A single phenylalanine stands out at this site. It sits in a loop of the target, a DNA-binding transcriptional regulator of the MarR family from Bacillota, and it offers a broad aromatic face beside a patch rich in arginine and lysine. MarR proteins are typically DNA-binding repressors.

Target sequence: MKKENFSVEIVELERLLRWVSTSIKRKGREILSDFEITPPQFEALLYMIKEGELTISELSNKMFLACSTITDLVDRMEKNQLVERVRDSRDRRVVRIRVLEKGDKLIDEVLDARRAYLQEALSDINTEHKQMIIEALNAIHQRTGAECEFLIKE

Starting binder sequence: SKEALKILKELQLYDIVEQNGKIYLSLIDYDDEASEKLLKKLEKRFGKDNVEAKENEFGGPSPIRIPVESEEEAEKIVEEFL

Predicted structure:
Amino acid sequence: MKKENFSVEIVELERLLRWVSTSIKRKGREILSDFEITPPQFEALLYMIKEGELTISELSNKMFLACSTITDLVDRMEKNQLVERVRDSRDRRVVRIRVLEKGDKLIDEVLDARRAYLQEALSDINTEHKQMIIEALNAIHQRTGAECEFLIKE
Amino acid sequence: SKEALKILKELQLYDIVEQNGKIYLSLIDYDDEASEKLLKKLEKRFGKDNVEAKENEFGGPSPIRIPVESEEEAEKIVEEFL
């Protein structure tokens, strides 16, 4: 098999994208420790914000966690008033999980804390250069297509 | 030990999940460095095709999912790796 020779730009792009993504996600976890929510609770909220009211079984499938584990997670979030159980309007035997105002607000505060970190980290980069970075990341995003398995609040 | 397994499950560091009639061990660690190291060890031991991981919102590949035939098999893997 021949050894692939990649341009310096491709080698550096792969390395930098991998490292920046890792750095940002690690910092996001550190920031979360300042809030009264655990990583799996935060991910459950993000799933429900993106996909709407979900059942225990649906969250179990998405999160690779047993239904009993999801039930405990939801019980704790309900006790902290982040979510509530509601009956499905079409089948009252089905229980769905609804995100409450406190839950929505908590997600916004976590995202704002991430933005504050980014603002400070980039504070010595002027607006024109920040715009160039945004354009480059958009170009990459459009061409890598992607998706799908990341939880994103828009 | 059995007490260690009980504590690890109560701390949600592993879980046993049934989906579509199949049983899986889920290993949970939201620390990206720890989960990355664990994934590499598991892939070496069980083969890359038998180890599935999701990248989570906080970095790293967690949870990591491995098909097992029984809860007893899952617990042996937990004792070996955790």

That residue is Phe64 of the target. In the starting design, an 82-residue minibinder, it was covered by the binder's Glu52, Lys54, Pro63 and Arg65. Nearby, binder Asp15 met the target's Ala66 and Thr69. Farther along, binder Tyr30 and Phe58 lay against Pro39, while binder acids faced target Arg26. Every structure and every binding effect described here was computed, not measured.

Each candidate below carried one or more swaps and was compared with the parent, the best design up to that point. The starting design was the first parent.

## Candidate 1: Ser26 to Gly

Ser26 lay on the binder's second strand, where its side chain hydrogen-bonded to the backbone of target Phe64. The swap removed that side chain.

Taken on its own, Ser26 to Gly appeared to favor binding in the predictions, by a plain margin, and the candidate became the parent. Gly26 made no steady contact. Elsewhere, binder Gln12 gained a hydrogen bond to the backbone of Thr69, Lys54 one to Tyr47, and Pro63 a contact with Leu65. Val17 lost its contact with Leu65, and Gln19 its hydrogen bond to Asn61. The gains may have outweighed the losses, though the contacts alone do not prove it.

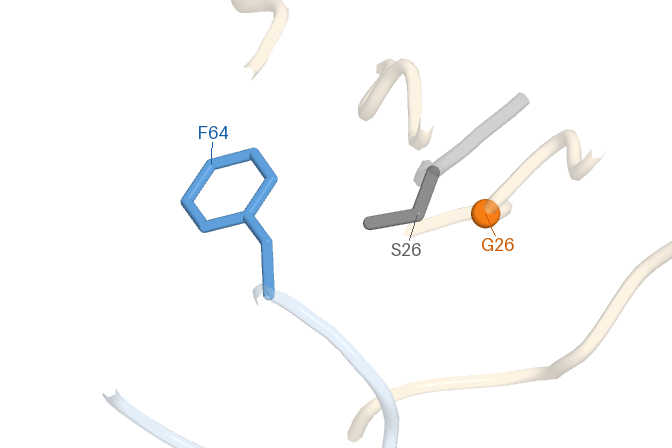
Close-up of Ser26 to Gly, with the old side chain in gray, the new residue in orange and target Phe64 in blue. In every panel, a dashed line is a polar contact in that particular model; the text follows the consensus of the predictions, so the two can differ.

## Candidate 2: Tyr24 to Phe

Tyr24, also on strand 2, had no steady contact with the target. The swap kept the aromatic ring and removed its hydroxyl.

The predicted affinity conferred by Tyr24 to Phe trailed that of the parent by a wide margin, so the parent stayed. The model could not place this variant on the target with confidence, leaving no new contacts to read. Nothing in the old contacts explains the drop.

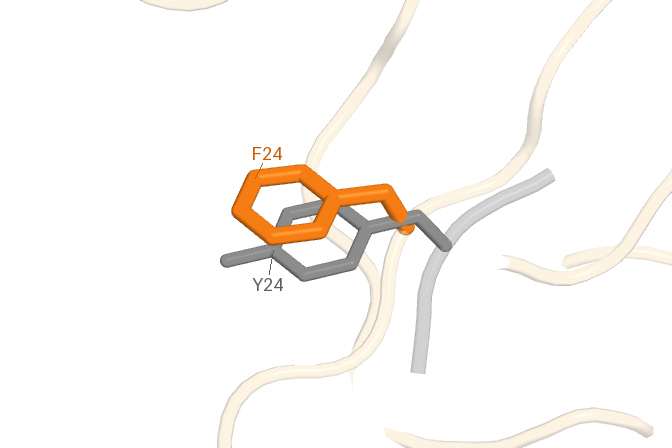
Close-up of Tyr24 to Phe, with no target residue near enough to be drawn.

## Candidate 3: Asp15 to Asn, Gln19 to Met, Glu57 to Tyr

On strand 1, Asp15 hydrogen-bonded through its side chain to the backbone of Ala66 and to Thr69, and also lay against Ala66. Gln19, on the same strand, had no steady contact. Glu57, in a loop, rested on target Glu43 and Leu46 and used its own backbone to hydrogen-bond to Glu43.

The triple variant showed far poorer predicted binding, and the parent was kept. No reliable docked arrangement emerged. With three swaps made at once, the blame cannot be assigned to any of them.

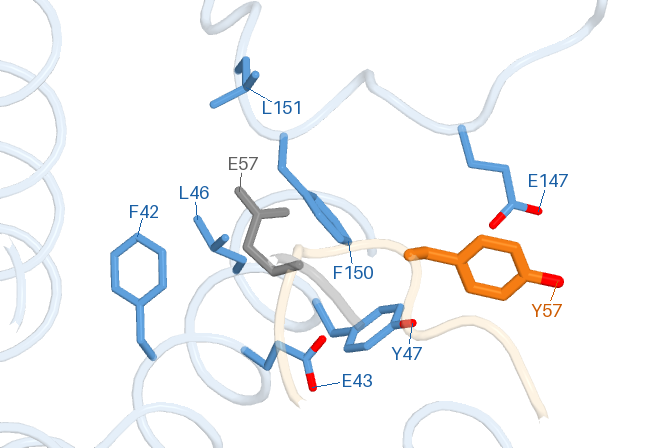
Close-up of Glu57 to Tyr, the variant laid onto the earlier design's pose, with target Phe42, Glu43, Leu46, Tyr47, Glu147, Phe150 and Leu151.

## Candidate 4: Asp15 to Asn

Here Asp15 was changed alone. It still held the backbone of Ala66 and the side chain of Thr69.

Scored for predicted binding, the Asp15 to Asn variant drew a strongly detrimental verdict, and the parent remained. Its placement on the target was too uncertain to list contacts. Asn is close to Asp in size and still polar, so the lost negative charge is the likeliest reason.

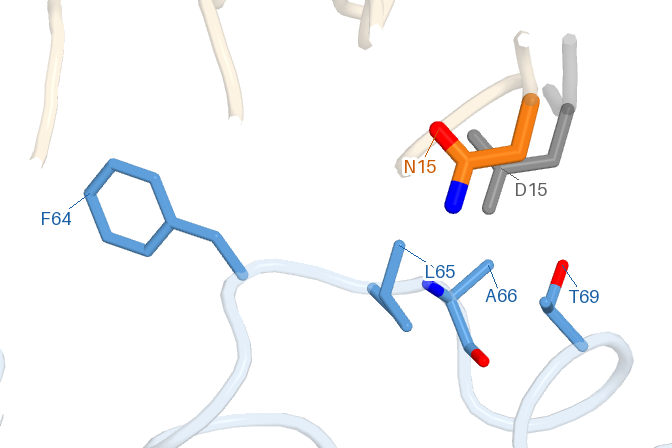
Close-up of Asp15 to Asn, with target Phe64, Leu65, Ala66 and Thr69.

## Candidate 5: Val17 to Leu

Val17, on strand 1, lay against target Ala66. The swap kept the side chain nonpolar but made it larger.

Modeling suggested that, upon Val17 to Leu, the binder lost much of its affinity for the target; the parent was unchanged. No dependable pose came back. Since both residues are nonpolar, the extra bulk beside Ala66 may have been the problem.

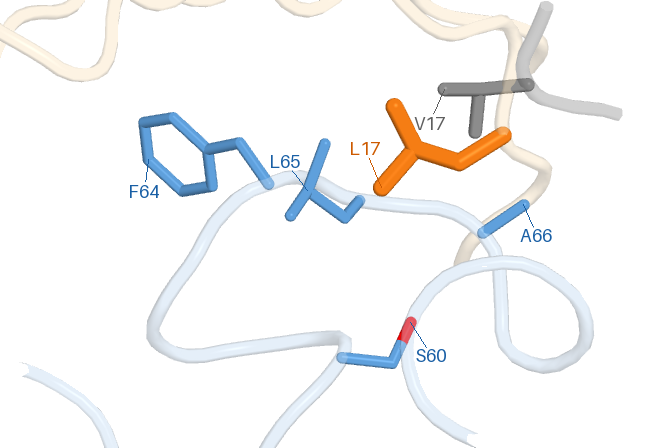
Close-up of Val17 to Leu, with target Ser60, Phe64, Leu65 and Ala66.

## Candidate 6: Ser35 to Ala

Ser35 sat on the binder's second helix, without steady contact with the target. The swap replaced a small polar side chain with a small nonpolar one.

Taken on its own, Ser35 to Ala appeared to disfavor binding strongly in the predictions, and the parent held its place. The variant's position on the target could not be trusted. The interface offers no explanation, because this residue was not part of it.

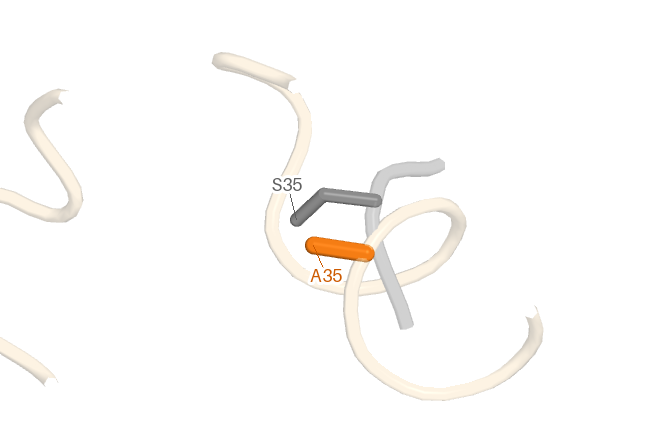
Close-up of Ser35 to Ala, with no target residue near enough to be drawn.

## Candidate 7: Asp15 to Asn, Leu27 to Phe, Asp32 to Glu

Asp15 kept its contacts with Ala66 and Thr69. Leu27, on strand 2, touched nothing steadily. Asp32, on helix 2, formed salt bridges with target Arg26 and Arg29.

The predicted affinity conferred by these three swaps fell far below that of the parent, which stayed in place. Again the model settled on no convincing complex. Asp15 to Asn alone had already fared this badly, so the other two swaps cannot be judged from this result.

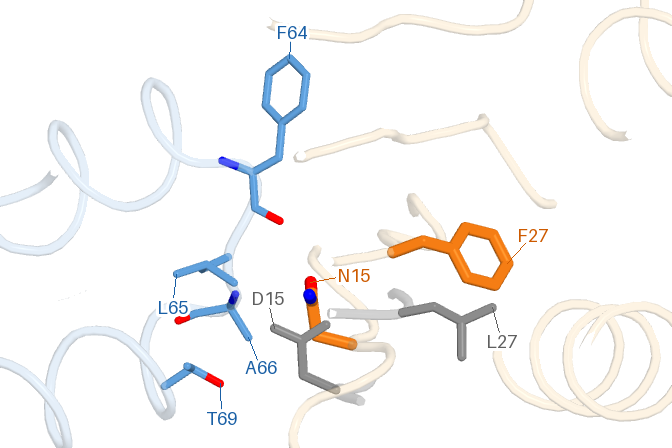
Close-up of Asp15 to Asn and Leu27 to Phe, with target Phe64, Leu65, Ala66 and Thr69.

## Candidate 8: Glu33 to Ser

Glu33, next to Asp32 on helix 2, formed a salt bridge with target Arg26. The swap put a short, neutral side chain in its place.

The Glu33 to Ser variant showed much poorer predicted binding, and the parent was retained. Its new contacts could not be read with any confidence. Losing a negative charge opposite Arg26 is a plausible reason.

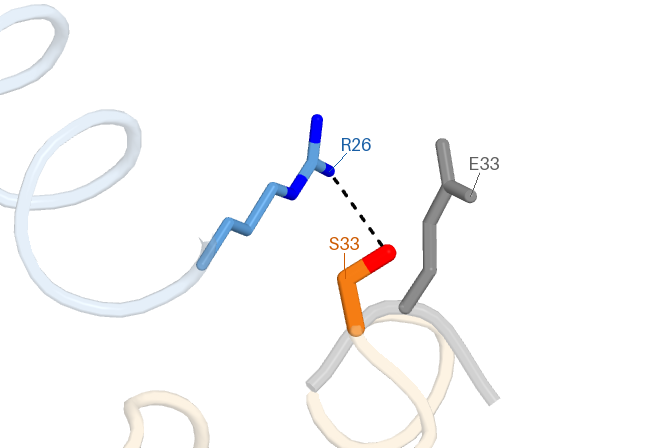
Close-up of Glu33 to Ser, with target Arg26.

## Candidate 9: Lys22 to Glu, Tyr24 to Phe, Glu57 to Tyr

Lys22 and Tyr24, both on strand 2, had no steady contact with the target. Glu57 lay against Glu43 and Leu46, with its backbone hydrogen-bonded to Glu43.

Scored for predicted binding, the triple variant drew a plainly beneficial verdict and became the parent. Glu22 and Phe24 still touched nothing. Tyr57 kept the backbone hydrogen bond and now packed against Phe42, Glu43, Leu46 and Phe150. Elsewhere, Tyr30 hydrogen-bonded to Glu43, Asp32 lay against Arg26, and Lys54 formed a salt bridge with Glu149. An aromatic ring may suit the space between Phe42 and Phe150 better than a charged side chain, but no variant separated the three swaps.

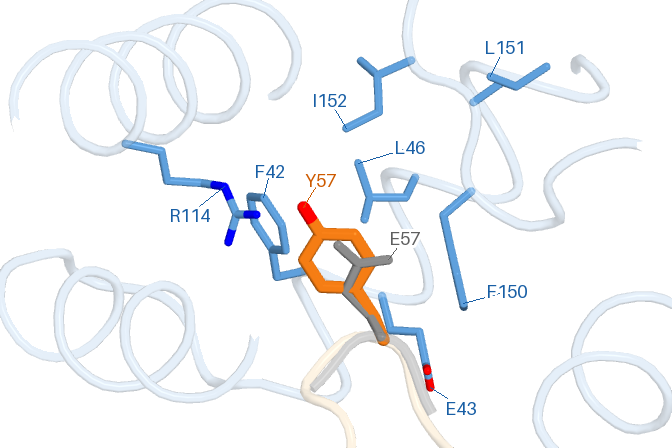
Close-up of Glu57 to Tyr, with target Phe42, Glu43, Leu46, Arg114, Phe150, Leu151 and Ile152.

## Candidate 10: Asp15 to Asn

The same single swap was now made in the new parent, where Asp15 packed against Thr69 as well as Ala66 and kept both of its hydrogen bonds.

Modeling suggested that, upon Asp15 to Asn, the binder lost a great deal of affinity for the target, so the parent stood. No firm pose was found. The changes around the site had not made the swap tolerable, which again points to the acid's charge.

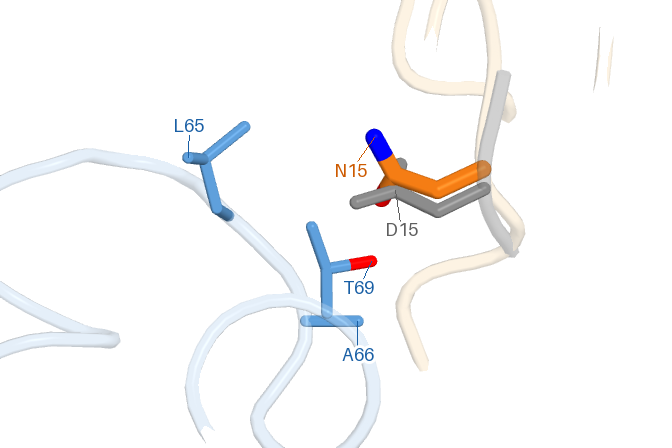
Close-up of Asp15 to Asn, with target Leu65, Ala66 and Thr69.

## Candidate 11: Asp15 to Asn, Leu27 to Phe, Glu75 to Lys

Asp15 kept its contacts with Ala66 and Thr69. Leu27 on strand 2 and Glu75 on helix 3 had none that were steady.

Taken together, these swaps appeared to disfavor binding strongly in the predictions, and the parent carried on. The predicted complex was too uncertain to interpret. Asp15 to Asn could account for the result by itself, which leaves the other two unjudged.

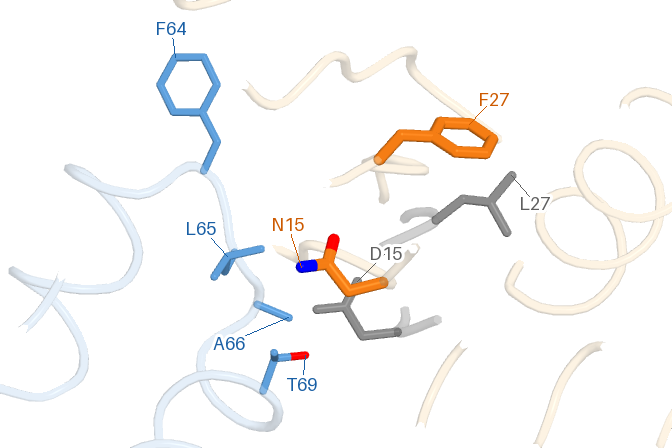
Close-up of Asp15 to Asn and Leu27 to Phe, with target Phe64, Leu65, Ala66 and Thr69.

## Candidate 12: Pro61 to Ile

Pro61 lay in a binder loop, without steady contact with the target.

The predicted affinity conferred by Pro61 to Ile trailed that of the parent by a wide margin, and the parent was kept. The model did not commit to a binding arrangement. The contacts give no reason for the loss.

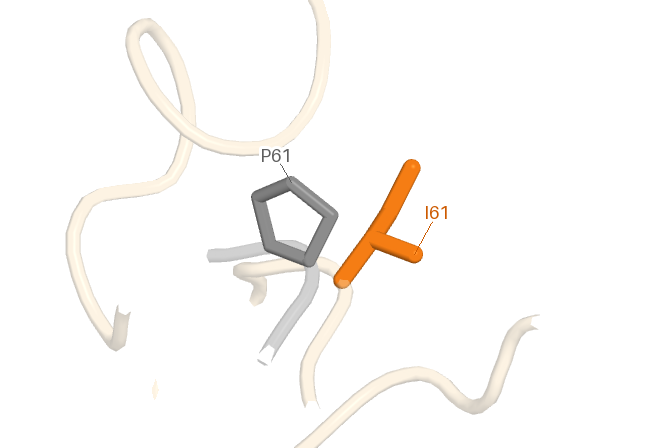
Close-up of Pro61 to Ile, with no target residue near enough to be drawn.

## Candidate 13: Gln12 to Ile

Gln12, in a binder loop, used its side chain to hydrogen-bond to the backbone of target Thr69. The swap exchanged a polar side chain for a nonpolar one.

The Gln12 to Ile variant showed plainly better predicted binding and became the parent. Ile12 gave up the hydrogen bond and packed against Thr69 instead. Nonpolar contact may simply be worth more here than the single polar one it replaced.

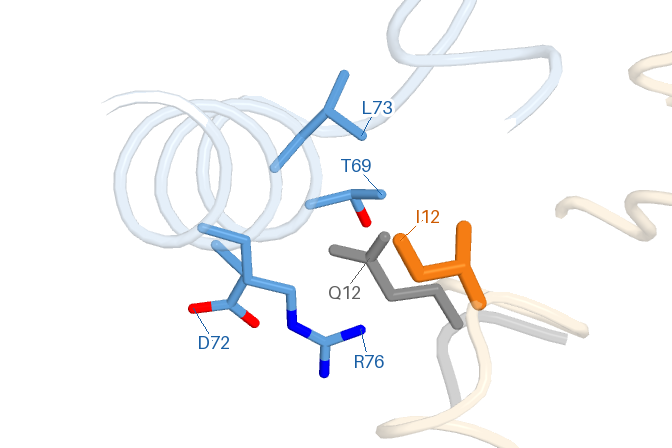
Close-up of Gln12 to Ile, with target Thr69, Asp72, Leu73 and Arg76.

## Candidate 14: Phe58 to Gln

Phe58, in the loop beside Tyr57, packed against target Gly28, Arg29, Leu32 and Pro39. The swap introduced a polar side chain with no ring.

Scored for predicted binding, the Phe58 to Gln variant drew a strongly detrimental verdict, and the parent stayed. No credible placement was available. The loss of a large nonpolar ring from this contact is the probable cause.

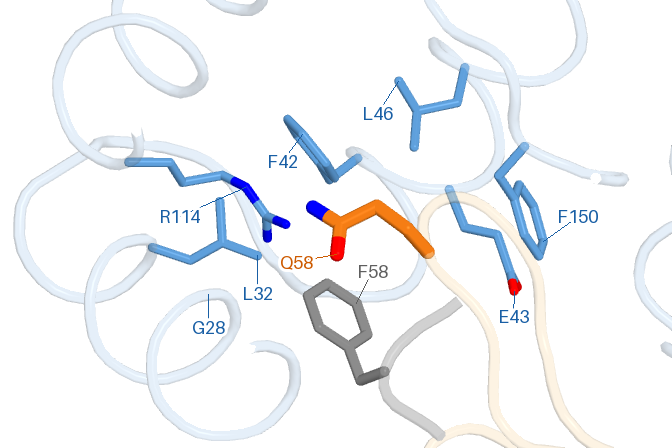
Close-up of Phe58 to Gln, the variant laid onto the earlier design's pose, with target Gly28, Leu32, Phe42, Glu43, Leu46, Arg114 and Phe150.

## Candidate 15: Tyr30 to Phe, Asp31 to Ser, Pro63 to Ala

Tyr30, in a loop, packed against target Pro39 and Pro40, hydrogen-bonded to Glu43, and made a backbone hydrogen bond to Arg29. Neighboring Asp31 formed a salt bridge with Arg29. Pro63, on strand 4, covered Phe64 and Leu65.

Modeling suggested that, upon these three swaps, the binder lost much of its affinity for the target; the parent was unchanged. The variant had no dependable pose. The swaps removed a hydroxyl, a charge and some nonpolar surface, and their separate effects remain unknown.

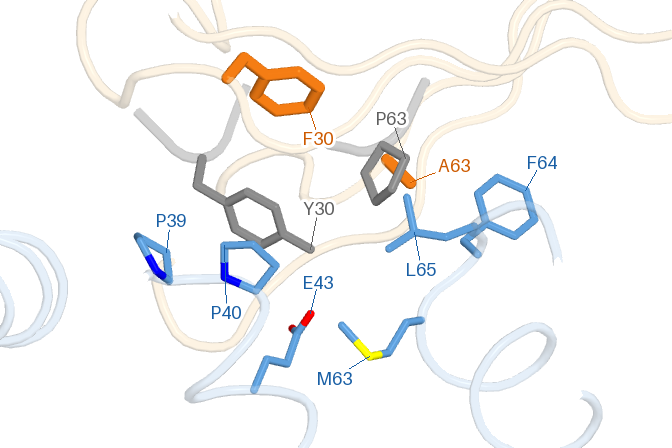
Close-up of Tyr30 to Phe and Pro63 to Ala, the variant laid onto the earlier design's pose, with target Pro39, Pro40, Glu43, Met63, Phe64 and Leu65.

## Candidate 16: Asp15 to Asn, Gln19 to Met, Lys76 to Glu

Asp15 still held Ala66 and Thr69. Gln19 on strand 1 and Lys76 on helix 3 had no steady contact.

Taken together, the swaps appeared to disfavor binding strongly in the predictions, and the parent kept its place. No new contacts could be trusted. The loss matches that of Asp15 to Asn alone, so it says little about the other two.

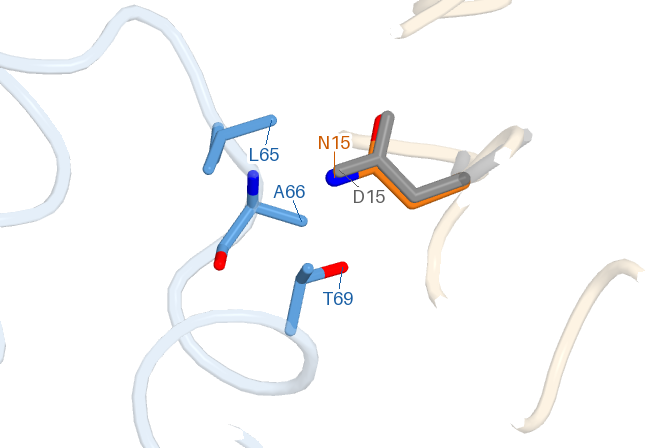
Close-up of Asp15 to Asn, the variant laid onto the earlier design's pose, with target Leu65, Ala66 and Thr69.

## The final design

The best design overall was the candidate that brought in Ile12. It also carried Glu22, Phe24, Gly26 and Tyr57, and its predicted binding was far better than that of the starting design.

Final binder sequence: SKEALKILKELILYDIVEQNGEIFLGLIDYDDEASEKLLKKLEKRFGKDNVEAKENYFGGPSPIRIPVESEEEAEKIVEEFL

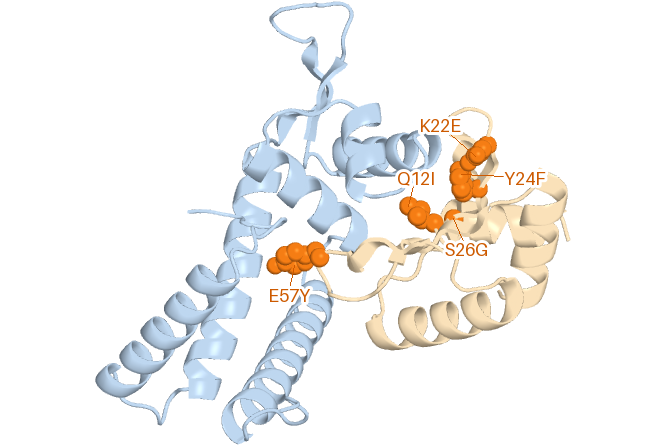
The whole final complex, with the target in pale blue, the binder in pale orange and the side chains that differ from the start as orange spheres.

## What this target wants from a binder

The predictions favor an acid at binder position 15, facing Ala66 and Thr69. Asn failed there in every candidate that carried it, including both in which it was the only swap. Beside it, they favor a nonpolar residue at 12 against Thr69, and Val rather than the larger Leu at 17 against Ala66. At 26, Gly was preferred to Ser.

Around the target's Pro39 and Phe42, the predictions favor aromatic side chains. Phe58 was clearly preferred to Gln. Tyr57 looks well suited to Phe42, Leu46 and Phe150, but it was tested only alongside other swaps, once in a losing candidate and once in a winning one. Tyr30 is well placed against Pro39, Pro40 and Glu43, though its hydroxyl was never tested alone.

Target Arg26 and Arg29 call for negative charge. Asp31 and Asp32 supply it in the final model, but neither was tested alone. Glu33 to Ser was costly by itself, even though Glu33 has no steady contact in the final model. On the target's Phe64, the covering residues include Pro63 and Lys54, and Lys54 also pairs with Glu149.

What the predictions advise against is neutralizing Asp15 or Glu33, enlarging Val17, or replacing Phe58 with a polar residue. They also urge caution away from the interface: single swaps at Tyr24, Ser35 and Pro61 were predicted to be costly although none of these residues touched the target. Yet Phe24 was carried forward in company with two other swaps, so its effect may depend on its surroundings.